Nanobody variants against a bacterial TfoX N-terminal domain-containing protein

A loop methionine, just after a lysine and a serine, marked the binding site on this bacterial TfoX N-terminal domain-containing protein. The site also took in nearby strands, a second loop and the C-terminal lysine.

Target sequence: MWEERLKIFDAIVAKCPRFERKGKSMIYTSANGHMFGLLNKAGEIGFRYSKEVQENYIKEFNSDYYKSYGAVMKGYVLIPSNMLTDLDKLAEYLNESYDYVMSLPPK

Starting nanobody: EVKLVESGGGLVQPGGSLRLSCAASGFTFGLAVLAWYRQTPGKQRDLVADIDIGGNANYGDSVKGRFTISRDNTKNTVYLQMNSLKPEDTAVYYCTAVHLENSGLLALTESWGQGTQVTVSS

In silico complex, binder last:
């Protein structure tokens, strides 16, 4: 299952030419000094947004806050498993997450 | 303040060895994933190696078997032992950490060192 989820994460990122997947021990994306895409050890994918957008997407996707390291990750939305079949749409959501972190002060 | 300070870079002949060190402060080192990336001018930064909190390491294909990443949690230091160096290993090497933010504890963040130059040339 985790190997399948890594393939899905990489397939999403492959549709996004502005950034690439980082790490092997931890799977994530980052830009402008901020992390925004994650795959946790449970195989769950999370994308980061502003608080307002996060809350709207949690409702829209009928999903939840995203957890890693046993803690709720600020601004992240859990991507529910029923959405993992539409990679083009997930790439759009991940590109939106990228746009969000590019709007933040650089680190 | 988070700090990652690399040392040990330099000029070395092909086939030689170097050991990079990265001293870290300002975050909980034992709960961080540490990594080394490298970058040549005009190219993207490439993962060289990373090491998780349990000491399990992963390597890029081009360095597997030649490079070894390790960590010493008592010294808050991550190392990269580079053996059998080749001209294509020439790059700026960056120490990185994915760690919990000092305040708020609800977010992971990525921190980068300033980099150290490694040049492999005869």

Every structure and outcome here came from computation, and none was measured. Numbering runs sequentially along each chain, without an antibody scheme. All mutations were in the nanobody, and each trial was built on and compared with the baseline, the best design up to that point.

Trial 1. Glutamate 101 to threonine changed a CDR3 residue that formed a salt bridge with the target's Lys107. Predicted binding was about the same, and the mutation was not kept. Thr101 found no lasting partner, which suggests that the bridge contributed little.

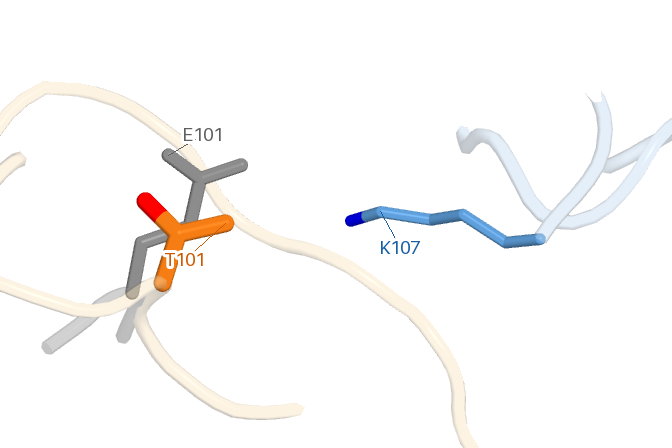
Glutamate 101 to threonine near target Lys107, with the old side chain gray, the new one orange and the target blue. Throughout, dashed lines are the polar contacts of just the one model drawn; the text goes by what most predictions agree on, which may be fewer bonds.

Trial 2. Glutamate 110 to leucine replaced a CDR3 side chain that paired with target Lys22, hydrogen-bonded to Tyr28 and Ser30, and rested against Tyr28 and Met35. The calculation disfavored it. No reliable binding pose emerged, probably because a hydrocarbon side chain cannot satisfy those charged and polar partners.

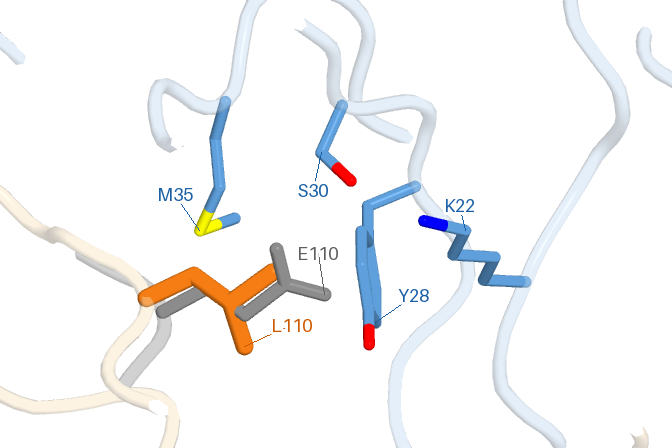
Glutamate 110 to leucine, with target Lys22, Tyr28, Ser30 and Met35.

Trial 3. Valine 33 to leucine in CDR1 came with glycine 54 to alanine and asparagine 58 to alanine in CDR2. Val33 had touched target Met26, Gly54 had no steady partner, and Asn58 had lain against Lys24 while hydrogen-bonding to Ser25. The variant underperformed in silico. Leu33 still met Met26 and Ala54 stayed free, while Ala58 kept Lys24 but lost the bond to Ser25. That loss is a plausible cause, though it was not isolated.

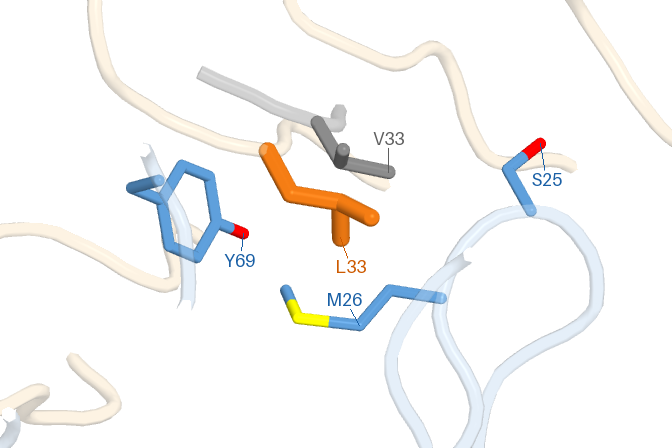
Valine 33 to leucine, with target Ser25, Met26 and Tyr69.

Trial 4. Aspartate 50 to tyrosine altered a CDR2 residue nestled against target Lys24 and Ser25, hydrogen-bonded to their backbone and to the serine side chain. This design was predicted to bind far more weakly. It could not be placed with confidence, and a bulky ring presumably cannot reproduce a small carboxylate's hold on the loop.

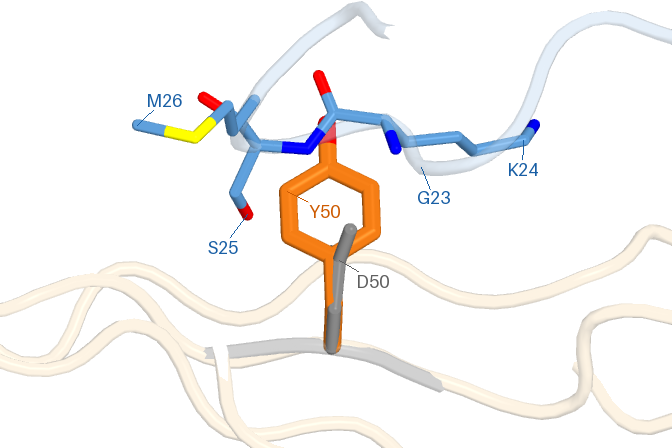
Aspartate 50 to tyrosine, laid onto the baseline's pose beside target Gly23 through Met26.

Trial 5. Asparagine 58 to alanine, glutamate 101 to aspartate and leucine 106 to arginine were combined. Asn58 had engaged target Lys24 and Ser25, Glu101 had paired with Lys107, and Leu106 in CDR3 had touched Ala71 and bonded backbone to backbone with Lys74. Together they were expected to hurt. Asp101 preserved the salt bridge and Arg106 the backbone bond, so the lost Ser25 bond or Ala71 packing may have been responsible.

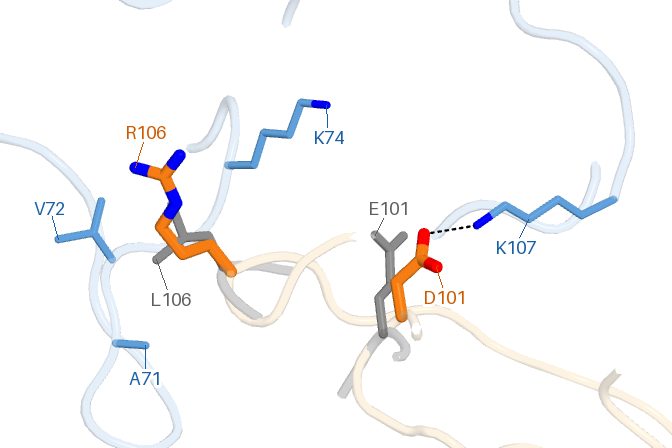
Leucine 106 to arginine and glutamate 101 to aspartate, with target Ala71, Val72, Lys74 and Lys107.

Trial 6. Aspartate 50 to lysine accompanied leucine 100 to valine and leucine 108 to phenylalanine. Asp50 had held target Lys24 and Ser25; in CDR3, Leu100 had no regular contact, while Leu108 sat among Met26, Met35, Tyr69 and Met73. The calculation strongly disfavored the set and gave no dependable pose. Reversing the charge at position 50 is a likely cause, although crowding by Phe108 could have contributed.

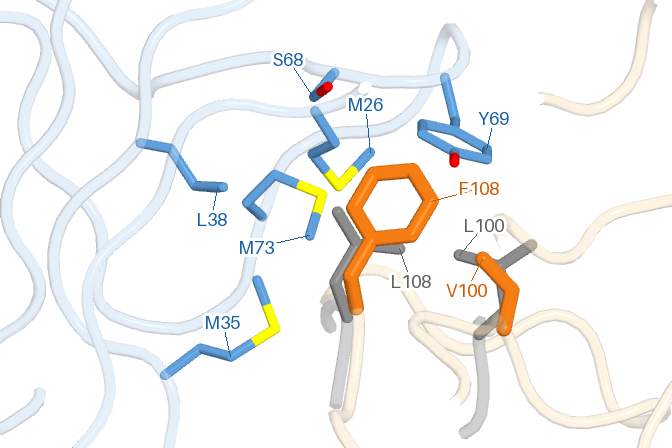
Leucine 108 to phenylalanine and leucine 100 to valine, laid onto the baseline's pose near target Met26, Met35, Tyr69 and Met73.

Trial 7. Asparagine 58 to aspartate put a charge on the residue touching target Lys24 and bonding to Ser25. Weaker binding was predicted, and the pose became uncertain. Since the two side chains are similar in shape, the site may prefer a neutral amide, which can donate hydrogen bonds as well as accept them.

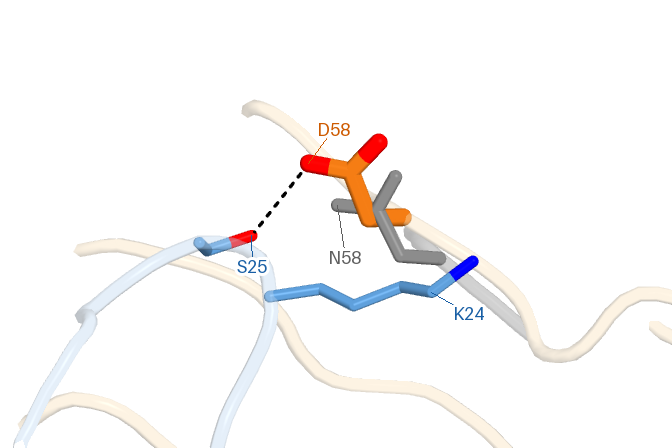
Asparagine 58 to aspartate, with target Lys24 and Ser25.

Trial 8. Tyrosine 59 to isoleucine changed a CDR2 residue whose backbone hydrogen-bonded to target Lys24. It underperformed the baseline in silico. Ile59 made no persistent contact, perhaps because its beta-branched side chain shifted the local backbone.

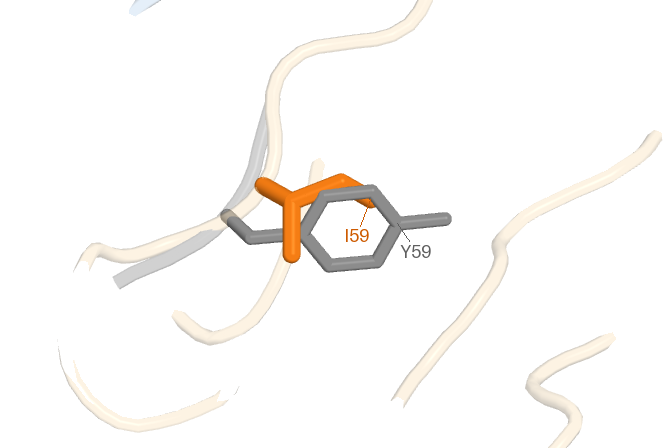
Tyrosine 59 to isoleucine, with no target residue close enough to draw.

Trial 9. Valine 33 to phenylalanine was joined by asparagine 102 to arginine and alanine 107 to threonine in CDR3. Val33 had touched target Met26, Asn102 had no stable partner, and Ala107 had grazed Met73 and Lys74. The variant was predicted to bind more tightly and became the baseline, carrying all three mutations forward. Phe33 spanned Ser25, Met26 and Tyr69, and the backbone of nanobody Leu31 bonded to Tyr69, although nanobody Gln44 and Leu108 lost touch with Glu20 and Met26, respectively. Contacts at 102 and 107 were unchanged, so the ring's wider reach is a likely explanation, but this trial alone could not assign credit.

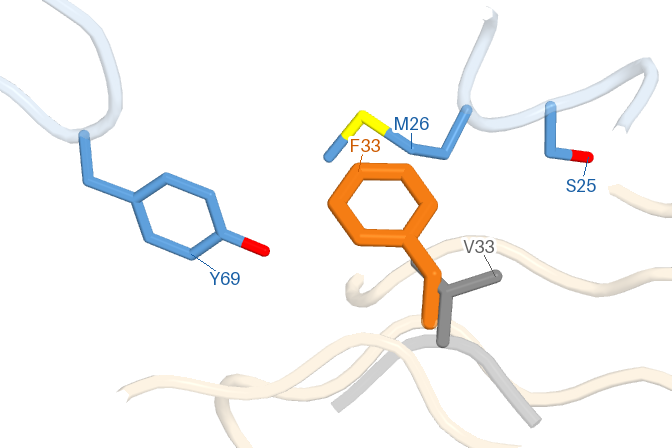
Valine 33 to phenylalanine, with target Ser25, Met26 and Tyr69.

Trial 10. Aspartate 50 to threonine, asparagine 58 to arginine and glutamate 101 to arginine replaced the CDR2 partners of target Lys24 and Ser25 and the CDR3 partner of Lys107. This combination was expected to hurt greatly. No trustworthy pose was found. Disrupted hydrogen bonds and added positive charge near the target's lysines could both have mattered.

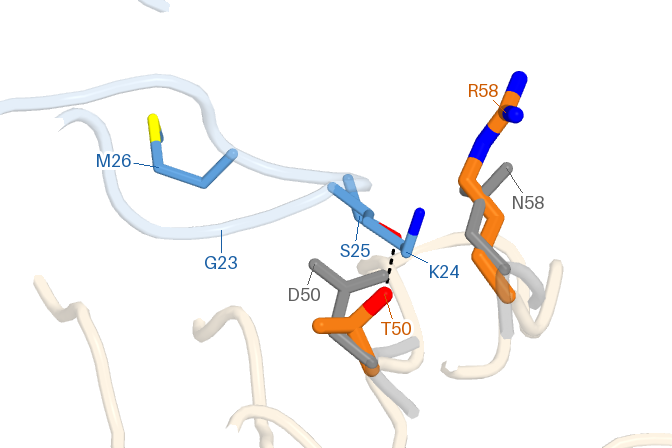
Aspartate 50 to threonine and asparagine 58 to arginine, with target Gly23 through Met26.

Trial 11. Histidine 99 to isoleucine changed a CDR3 residue with no consistent target contact. It outperformed the baseline by a wide margin in silico and was carried forward. Ile99 had no steady partner either, so its own contacts do not explain the gain. Elsewhere, nanobody Asp61 formed a salt bridge with target Lys24, Tyr59 bonded to that lysine as it had at the start, and Leu105 met Val72. Leu31 and Leu108 let go of Tyr69, and Thr109 lost its hydrogen bond to Lys107. Isoleucine may have acted indirectly by shaping CDR3.

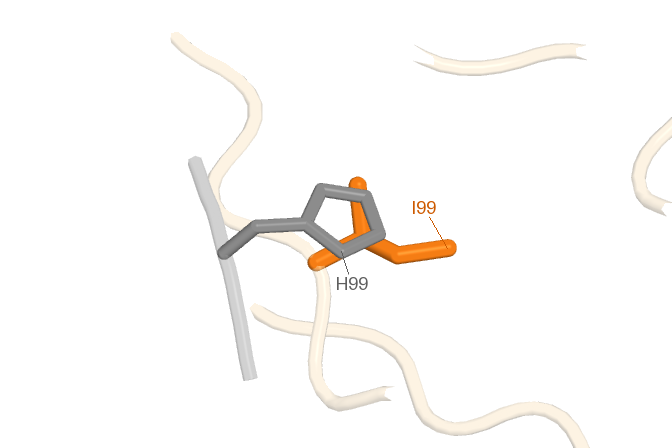
Histidine 99 to isoleucine, with no target residue close enough to draw.

Trial 12. Phenylalanine 33 to serine removed the ring lying on target Ser25, Met26 and Tyr69. The design was predicted to bind more weakly. Ser33 only brushed Met26, and nanobody Leu108 traded Met26 for Tyr69. As a single mutation, this supported the inference that the ring's packing mattered in trial 9.

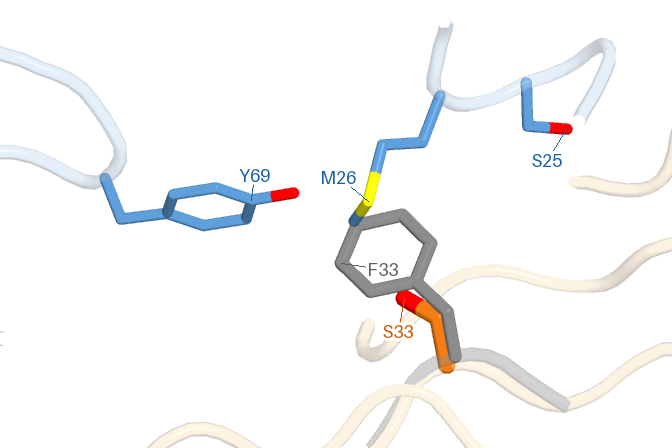
Phenylalanine 33 to serine, with target Ser25, Met26 and Tyr69.

Trial 13. Tyrosine 59 to arginine, leucine 106 to phenylalanine and glutamate 110 to glutamine came together. Tyr59 had bonded to target Lys24, and Glu110 to Lys22, Tyr28, Ser30 and Gly33. Leu106 by now lay against Tyr69, Ala71 and Met73, with backbone bonds to Val72 and Lys74. The set was disfavored by the calculation. Arg59 kept its backbone bond, and Gln110 kept the hydrogen bonds but not the Lys22 salt bridge. Phe106 lost Tyr69 and Val72, and nanobody Leu100 also left Tyr69. The missing charge, the looser packing or both could explain the result.

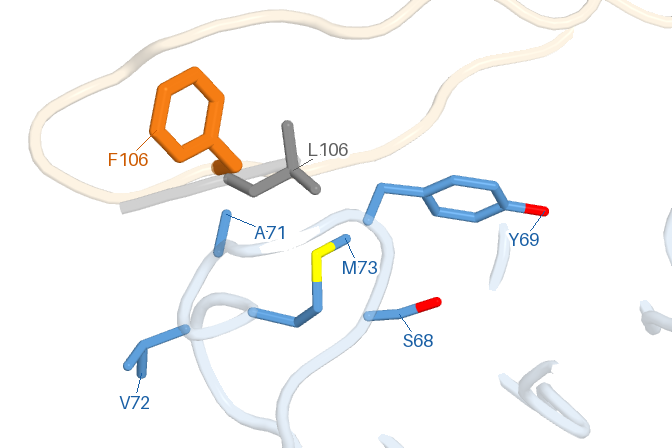
Leucine 106 to phenylalanine, with target Ser68, Tyr69, Ala71, Val72 and Met73.

Trial 14. Leucine 100 to isoleucine reshaped a side chain that now rested on target Tyr69. The calculation had no real preference, and the baseline stood. Ile100 only skimmed Tyr69 and nanobody Leu106 lost it, suggesting that these particular contacts were dispensable.

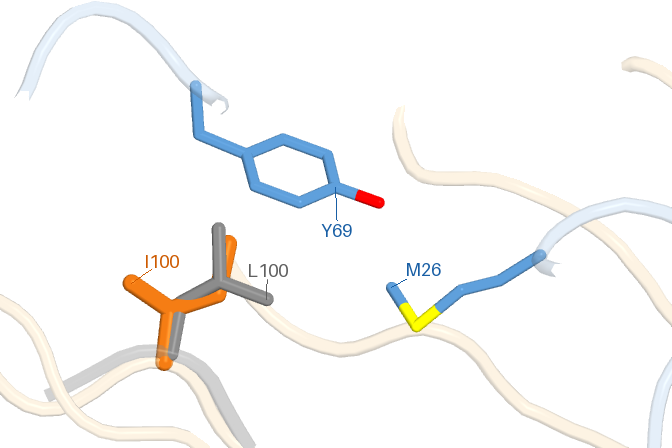
Leucine 100 to isoleucine, with target Met26 and Tyr69.

Trial 15. Isoleucine 51 to tyrosine and asparagine 58 to glycine in CDR2 were tried with leucine 105 to histidine in CDR3. Ile51 had grazed target Ser25, Asn58 had engaged Lys24 and Ser25, and Leu105 had leaned on Val72 and Lys74. Binding was predicted to be much weaker. Tyr51 and His105 kept the same partners, whereas Gly58 lost Lys24 and bonded to Ser25 through its backbone. Nanobody Asp52 gained Ser25, and Leu108 lost Met26. Glycine may have loosened CDR2, though its share of the loss is unknown.

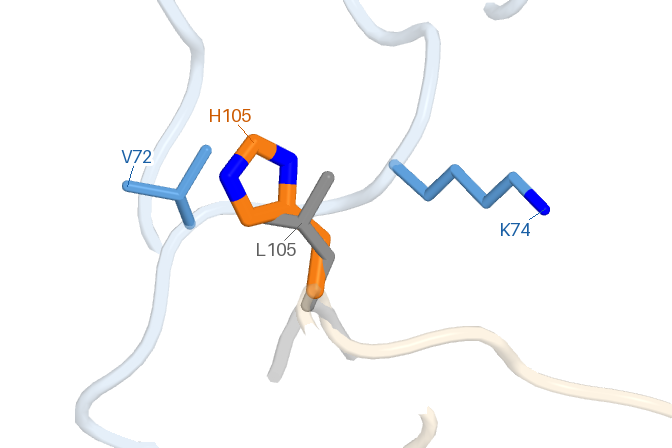
Leucine 105 to histidine, with target Val72 and Lys74.

Trial 16. Leucine 106 to valine shortened the side chain against target Tyr69, Ala71 and Met73. Predicted binding hardly changed, so leucine stayed. Val106 retained Ala71, Met73 and the backbone bonds to Val72 and Lys74, while nanobody Leu108 took over the Tyr69 contact, which apparently sufficed.

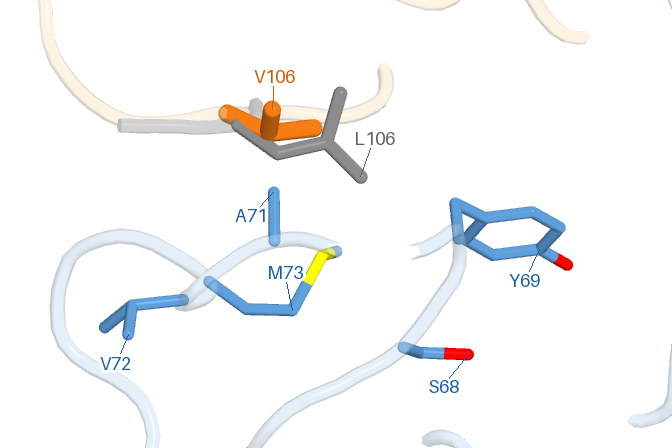
Leucine 106 to valine, with target Ser68, Tyr69, Ala71, Val72 and Met73.

Trial 17. Aspartate 50 to tyrosine was tried on the current baseline, where Asp50 still held target Lys24 and Ser25. It underperformed severely in silico, again without a credible pose. The mutations gained elsewhere evidently could not compensate.

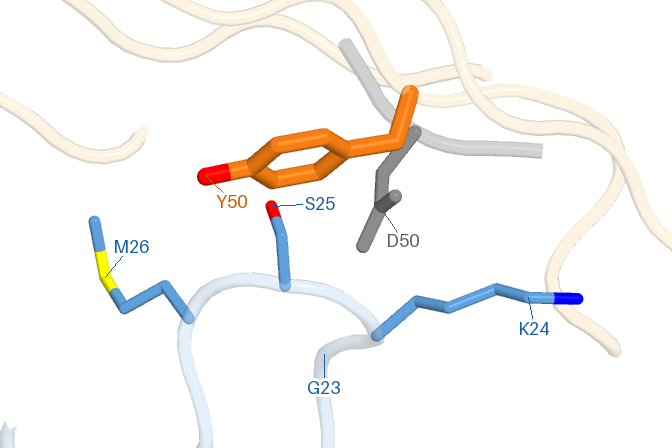
Aspartate 50 to tyrosine, with target Gly23 through Met26.

The best design was that of trial 11, combining valine 33 to phenylalanine, histidine 99 to isoleucine, asparagine 102 to arginine and alanine 107 to threonine. Its interface was modelled with confidence, and it was predicted to bind far more tightly than the start.

Final sequence: EVKLVESGGGLVQPGGSLRLSCAASGFTFGLAFLAWYRQTPGKQRDLVADIDIGGNANYGDSVKGRFTISRDNTKNTVYLQMNSLKPEDTAVYYCTAVILERSGLLTLTESWGQGTQVTVSS

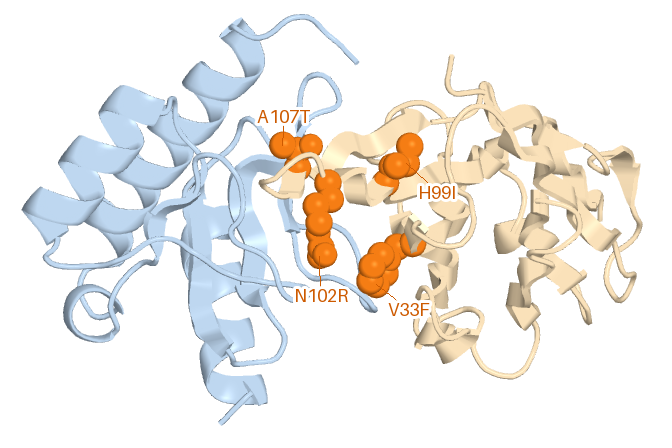
The final complex, with the target pale blue, the nanobody pale orange and side chains that differ from the start as orange spheres.

The predictions favored a binder with polar anchors and hydrophobic packing around target Met26. On the nanobody, the anchors were a small carboxylate at 50 and a neutral amide at 58 for target Lys24 and Ser25, supported by Tyr59, and a glutamate at 110 for Lys22, Tyr28 and Ser30. Packing came from an aromatic ring at 33 over Met26 and Tyr69, leucine at 108 among the target's methionines, and leucine or valine at 106, whose backbone paired with Val72 and Lys74. Isoleucine was strongly preferred to histidine at 99 despite lacking steady contact, while position 100 tolerated isoleucine and 101 threonine. The calculation argued most strongly against replacing Asp50, and also against leucine at 110, a negative charge at 58, isoleucine at 59 and a small polar residue at 33.